Mutating a minibinder against a bacterial glucose-1-phosphate thymidylyltransferase

An isoleucine on a strand near the N terminus lay at the heart of this site on a bacterial glucose-1-phosphate thymidylyltransferase. It belonged to a hydrophobic patch bordered by loops that offered aspartates and backbone groups for hydrogen bonding.

The target sequence was: MGDSILGNDVNLGAGTKLANLKIISQDITIRVERQVHHTGLRKMGAILGDNAKLGCNSVTNPGVILGRGSLVYPCVSVSAGYYPAKTVISMRPKDVLSIRAAK

The 93-residue minibinder started as: SRARRERRQARLIVRAAFRVNKPLLRAAGVSDEATDRMERRILALIASGVILSVSRSGDRIQRVRLRDGSEARYRDSPSGNLRMLMYLNRLAQ

Folding the sequences together gives this model.
Amino acid sequence: MGDSILGNDVNLGAGTKLANLKIISQDITIRVERQVHHTGLRKMGAILGDNAKLGCNSVTNPGVILGRGSLVYPCVSVSAGYYPAKTVISMRPKDVLSIRAAK
Amino acid sequence: SRARRERRQARLIVRAAFRVNKPLLRAAGVSDEATDRMERRILALIASGVILSVSRSGDRIQRVRLRDGSEARYRDSPSGNLRMLMYLNRLAQ
């Protein structure tokens, strides 16, 4: 599990990964009301707020801040960024497989 | 002793790092209770010697040294301190 900070009562499903990675070009900021907080999350894992729930085999890419009570569905890969409190992140089931013959 | 002085310095630096970052962690949705628990776990690693030292290394750089020989460097700034705490928290889990 990568470098992370977890709030209270965070649930990580089996196989969930909080990835670490190399430096990215943009600093992640948190904007709450009229305050802006610079995180420095260009080279680190994740900050998960209280009561966040991450489904089995989900992945947070480096630089994810998941606000209080947010839900990540199983097998979802979460892109870097700030997700406010009670954000639901899922993948649409209607996307179909791309199938073609191997060469 | 040197060990006692290093532990004291490490505790002071860790406490200051949490103090300056607590508003950001609140904004991210991490309660003060969770933050305080994390701090206590890291301080316990200092007390047990898993974390050997956290010290200044000139030019506003903080150096972390672990019992297993690992070493890391972080800028003495709010964001550098945050990255340091996230690293140390991984050890405490």

All structures and binding effects described here were predicted by a model, and none was observed in an experiment.

At the start, binder Leu25, Val30, Met38 and Met86 surrounded that isoleucine, target Ile5. Binder Gly29 and Ser31 hydrogen-bonded to target Asp50, while binder Arg90 formed a salt bridge with target Asp3. Every mutation was in the binder, and each mutant was built from and compared with the reference, the best design up to that point.

The first mutant combined Thr35 to Val, Met38 to Leu, Gln62 to Tyr and Pro78 to Arg, and was predicted to bind more tightly. Pro78, in helix 3, had made no lasting contact, whereas arginine reached the backbone of target His38 and Thr39. Its long side chain can donate hydrogen bonds to backbone carbonyls, a plausible but unisolated source of the gain. Leu38, in helix 2, only grazed target Ile5, and positions 35 and 62 stayed off the interface. This mutant became the reference.

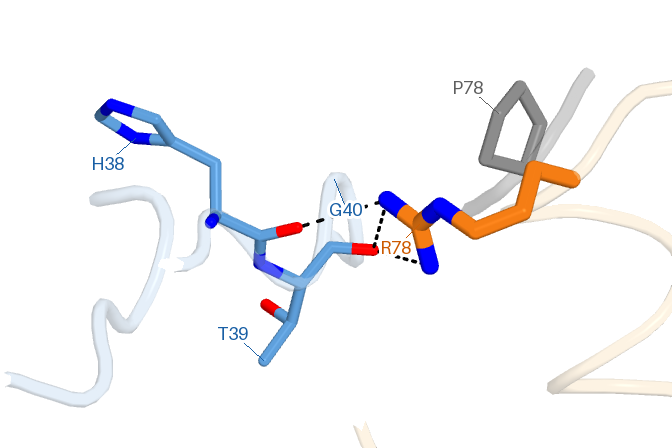
Binder Pro78 to Arg, with the old side chain in gray, the new one in orange, and target His38, Thr39 and Gly40 in blue. Each close-up shows one of several predicted models, with close polar atoms joined by dashes; a bond that most other predictions lack is treated as absent in the text.

Val30 to Ile, Glu33 to Ala, Arg78 to Lys and Met86 to Ala together were expected to hurt greatly. Met86, in helix 3, had spanned target Asp3 through Ile5 and Met44 through Ile47, but alanine reached only the former stretch, probably leaving a cavity. Lys78 kept none of the arginine's hydrogen bonds, and wider packing by Ile30 did not compensate.

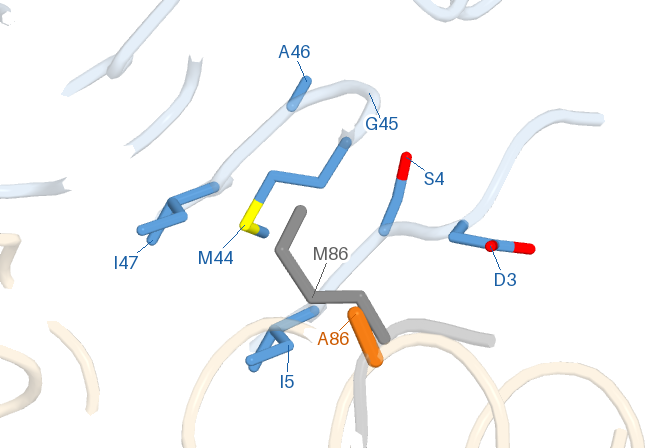
Binder Met86 to Ala, with target Asp3 through Ile5 and Met44 through Ile47.

The mutant with Leu24 to Phe, Ala27 to Tyr and Glu33 to Lys underperformed in silico. In helix 1, position 24 left target Ile30, His37 and Thr39 for Ile47 and Ile65, and position 27 left target His37 for Tyr82. The rings may have been too bulky for the original niches. Binder Arg78 also lost hold of target Thr39.

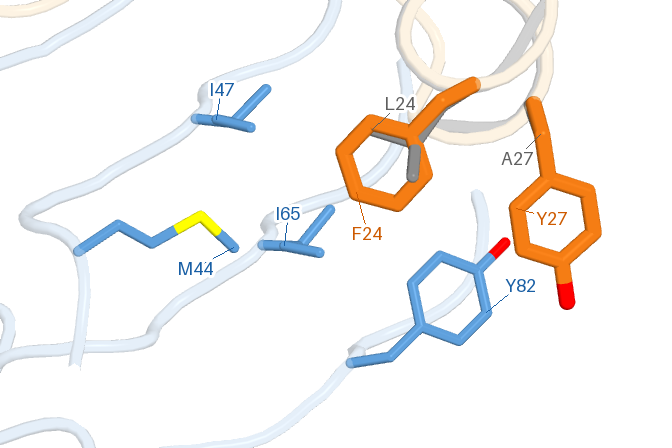
Leu24 to Phe and Ala27 to Tyr near target Ile47, Ile65 and Tyr82, with the old binder superimposed on the new pose.

With Arg78 to Lys, Tyr87 to Leu and Asn89 to Arg, all in helix 3, the binder was predicted to bind much more weakly. Lys78 merely brushed target His38, and Leu87 gave up the tyrosine's contact with target Asp3. Arg89 lay against target Leu6 instead of bonding to the Ser4 backbone. Any of these losses could have contributed.

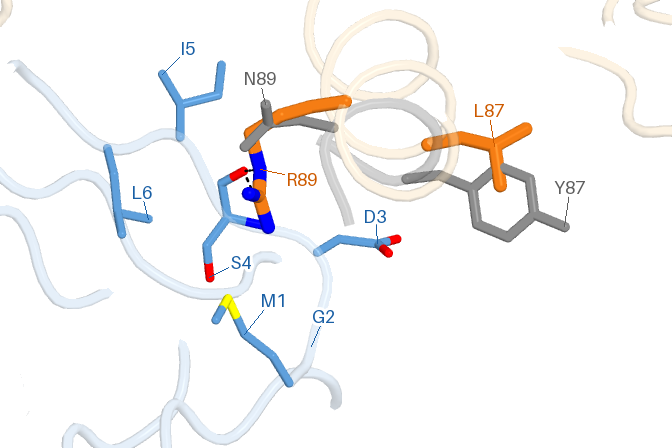
Binder Asn89 to Arg and Tyr87 to Leu, beside target Met1 through Leu6.

Leu25 to Met, Leu38 to Met, Arg83 to Leu and Gln93 to Met gave a mutant that underperformed badly in silico. Met25 retained target Ile5 but lost Ile47, suggesting that branched leucine fitted there better. Position 83, in helix 3, moved from target Leu41 and Lys43 to Met44. Although Met38 regained target Ile5, the binder shifted and its Leu24 lost its packing.

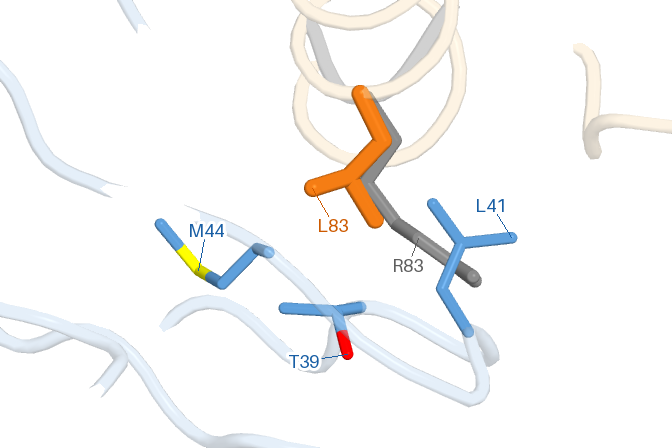
Arg83 to Leu near target Thr39, Leu41 and Met44, with the old binder superimposed on the new pose.

The combination of Leu24 to Glu, Ala28 to Met, Leu82 to Ser and Met86 to Gly was expected to hurt severely. The complex could not be modelled reliably, so its new contacts were unknown. The mutations removed hydrophobic side chains that had covered target Ile30, Leu41 and Ile5, and glycine may also have loosened helix 3.

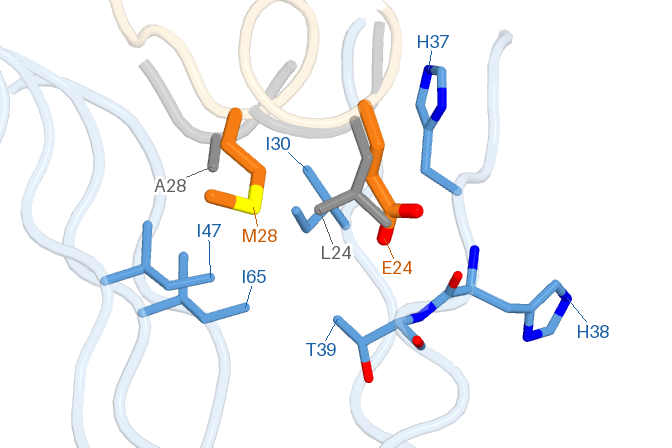
Ala28 to Met and Leu24 to Glu near target Ile30, His37 and Ile65, with the mutant placed on the reference pose.

A mutant carrying Leu38 to Ser, Arg78 to Val and Arg83 to Tyr was predicted to bind more weakly. Ser38 and Val78 made no persistent contact, and valine's side chain could not replace the arginine's hydrogen bonds. Tyr83 settled on target Met44. As in the Leu83 mutant, the binder moved and its Leu24 came away from target Ile30, His37 and Thr39.

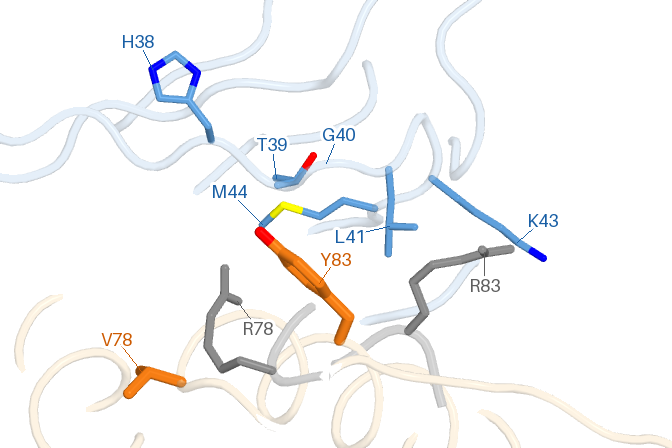
Binder Arg83 to Tyr and Arg78 to Val, with target His38 through Leu41, Lys43 and Met44.

Ala27 to Gly, Ala28 to Val and Leu38 to Ile jointly underperformed in silico. Gly27 lacked the methyl group that had rested on target His37. Val28 pressed against target Ile65 and Tyr82, where alanine had only skimmed the surface, and Ile38 behaved much like leucine. Binder Arg78 lost target Thr39, so the new packing perhaps came at the expense of the old fit.

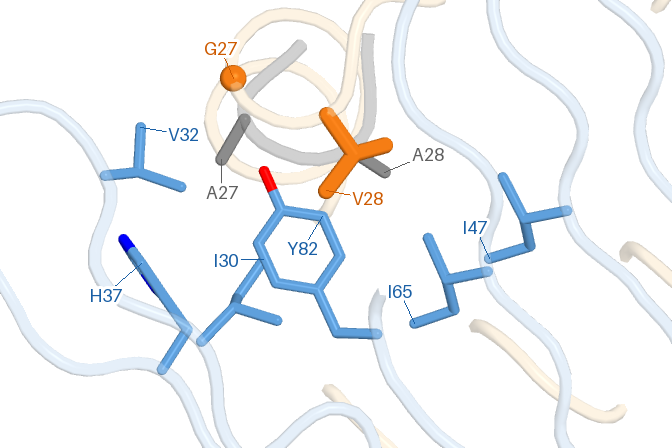
Binder Ala28 to Val and Ala27 to Gly, with target Val32, His37, Ile65 and Tyr82.

Taken together, Glu33 to Thr, Arg78 to Lys and Leu82 to Tyr were expected to hurt. Thr33 gained a hydrogen bond to target Asn8, and Tyr82 extended helix 3's packing from target Leu41 to Ile5 and Ile47. Lys78, however, again failed to bond to the target backbone, which may have outweighed those additions.

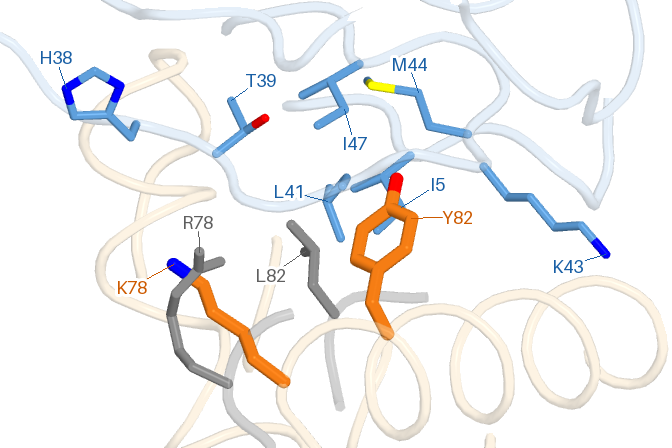
Binder Leu82 to Tyr and Arg78 to Lys, with target Ile5, His38, Thr39, Leu41 and Ile47.

The mutant bearing Ser31 to Val, Leu82 to Gln and Arg90 to Met was predicted to bind far more weakly. No dependable placement emerged. Judging from the reference, valine removed the loop hydroxyl that bonded to target Asp50, methionine removed the charge paired with target Asp3, and glutamine put a polar group beside target Leu41.

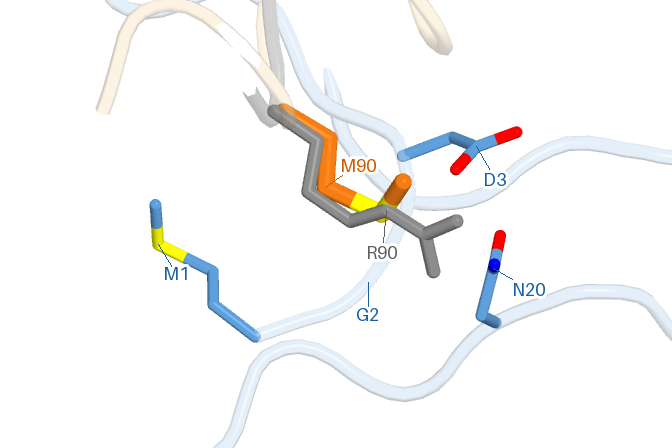
Arg90 to Met near target Met1, Gly2 and Asp3, with the mutant placed on the reference pose.

With Glu33 to Lys, Arg83 to Tyr and Arg90 to Glu, the binder underperformed by a wide margin in silico. Its position on the target was uncertain. Reversing the charge at position 90 would have turned attraction to target Asp3 into repulsion, although the other mutations may have shared the blame.

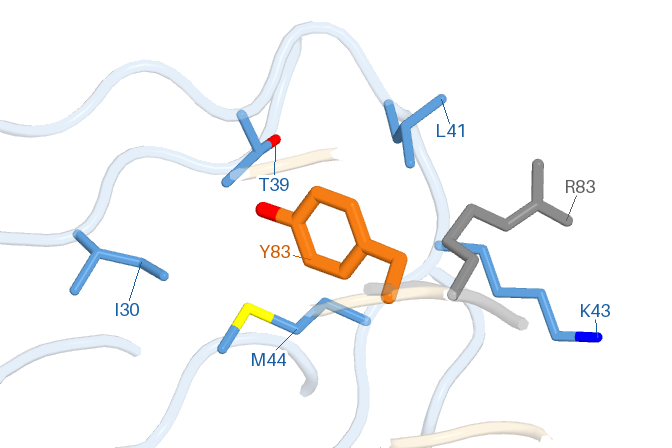
Binder Arg83 to Tyr, with target Thr39, Leu41, Lys43 and Met44.

Leu25 to Tyr, Leu38 to Val, Arg78 to Leu and Arg83 to Tyr were collectively expected to hurt a great deal. Again the model gave no trustworthy arrangement. Tyr25 might have crowded target Ile5 and Ile47, and Leu78 had no side-chain donor for the backbone of target His38 and Thr39.

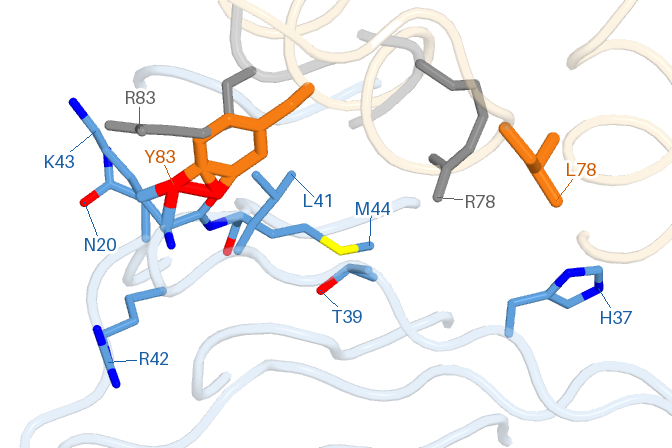
Binder Arg83 to Tyr and Arg78 to Leu, with target His37, Thr39 and Leu41 through Met44.

The mutant with Glu33 to Ala, Arg83 to Gln and Asn89 to Ser outperformed the reference in silico. Ser89 gave up the asparagine's bond to the target Ser4 backbone, but the binder's terminal Gln93 left target Met1 and hydrogen-bonded to Ser4 and the Leu6 backbone. The smaller serine may have made room for it. Gln83 lay lightly along target Gly40 through Lys43, where a neutral side chain possibly eased repulsion from Arg42 and Lys43. Ala33, like the glutamate, hardly met target Asn8. All three mutations were carried into the new reference.

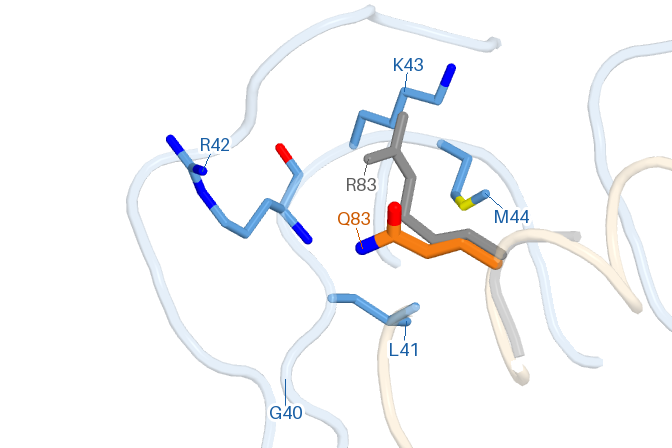
Binder Arg83 to Gln, beside target Gly40 through Met44.

Gly29 to Ser, Ser79 to Lys and Tyr87 to Ala produced a mutant predicted to bind much more weakly. It could not be placed with confidence. Gly29 had made a backbone hydrogen bond with target Asp50, perhaps using a loop conformation that favors glycine. Lysine added bulk and charge where Ser79 had met target Gly40, and alanine removed the ring beside target Asp3.

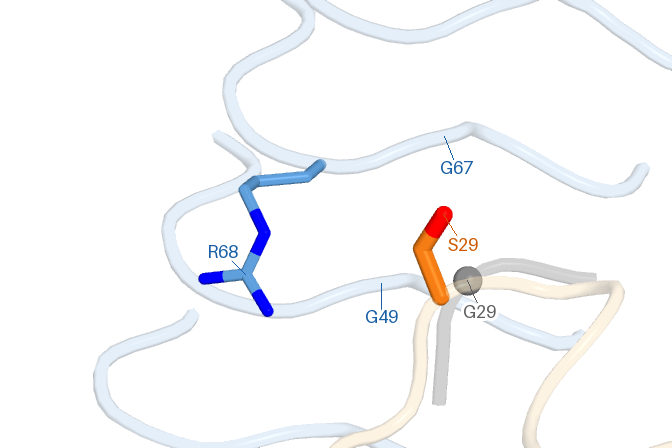
Binder Gly29 to Ser, with target Gly49, Gly67 and Arg68.

A mutant combining Ala33 to Gly, Leu38 to Pro, Leu85 to Met and Gln93 to Met underperformed heavily in silico. Met93 turned toward target Met1, without the amide that had bonded to Ser4 and Leu6. Glycine and proline probably disturbed helix 2, whose Arg37 lost its bonds to the backbone of target Leu6 and Gly7. Closer contact between Met85 and target Ile5 did not offset this.

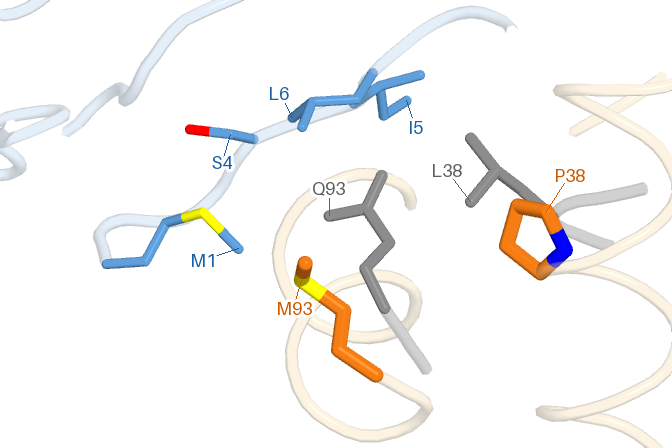
Binder Gln93 to Met and Leu38 to Pro, with target Met1, Ser4, Ile5 and Leu6.

Arg60 to Gly, Ile61 to Thr, Met86 to Ala and Leu91 to Ile together were expected to hurt. Of these positions only 86 lay steadily against the target, making it the likeliest cause. Alanine no longer reached target Gly45 through Ile47, and both it and binder Gln93 lost hydrogen bonds to target Ser4.

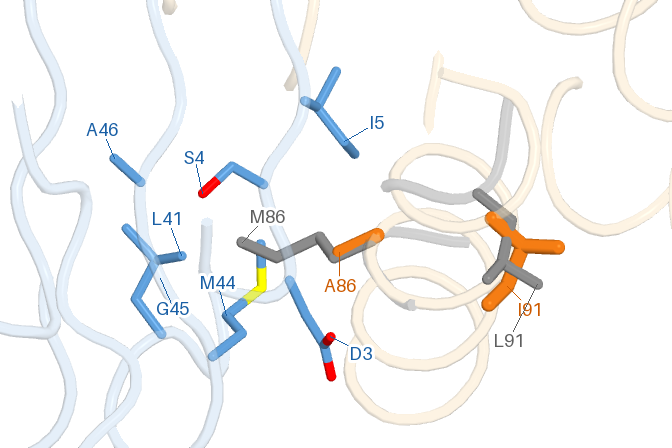
Binder Met86 to Ala and Leu91 to Ile, with target Asp3 through Ile5 and Met44 through Ala46.

The best design therefore carried Glu33 to Ala, Thr35 to Val, Met38 to Leu, Gln62 to Tyr, Pro78 to Arg, Arg83 to Gln and Asn89 to Ser. Its interface was modelled with confidence, and it was predicted to bind far more tightly than the starting design.

Its sequence was: SRARRERRQARLIVRAAFRVNKPLLRAAGVSDAAVDRLERRILALIASGVILSVSRSGDRIYRVRLRDGSEARYRDSRSGNLQMLMYLSRLAQ

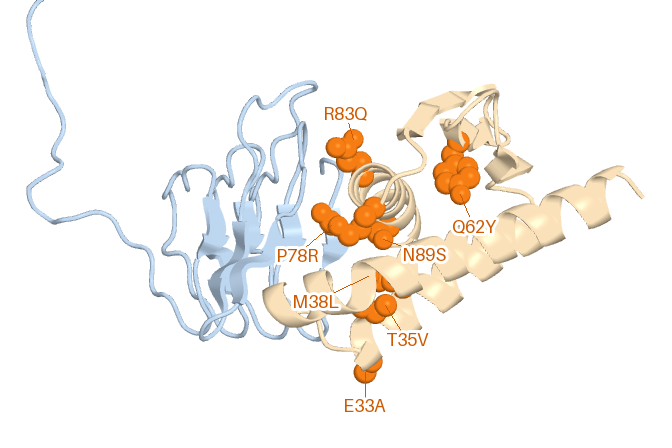
The final complex, with the target in pale blue, the binder in pale orange, and side chains that differ from the start as orange spheres.

Because no mutation was tested alone, the preferences at individual positions remained inferences. The predictions favored a binder with an aliphatic center: Met86 reaching from target Ile5 to Met44 and Ile47, Leu25 and Val30 on target Ile5, Leu24 on target Ile30, and Leu82 on target Leu41. Around it they favored polar partners, namely Gly29 and Ser31 for target Asp50, Arg90 for target Asp3, and Arg37, Arg78 and Gln93 for the target's exposed backbone. Small residues at binder positions 27, 28, 79 and 89 and a glutamine at 83 suited this arrangement. The predictions disfavored binders that shortened Met86, replaced Arg78 or Arg90, put aromatic rings on the contact face of helix 1, placed leucine or tyrosine at 83, or introduced glycine or proline into the helices.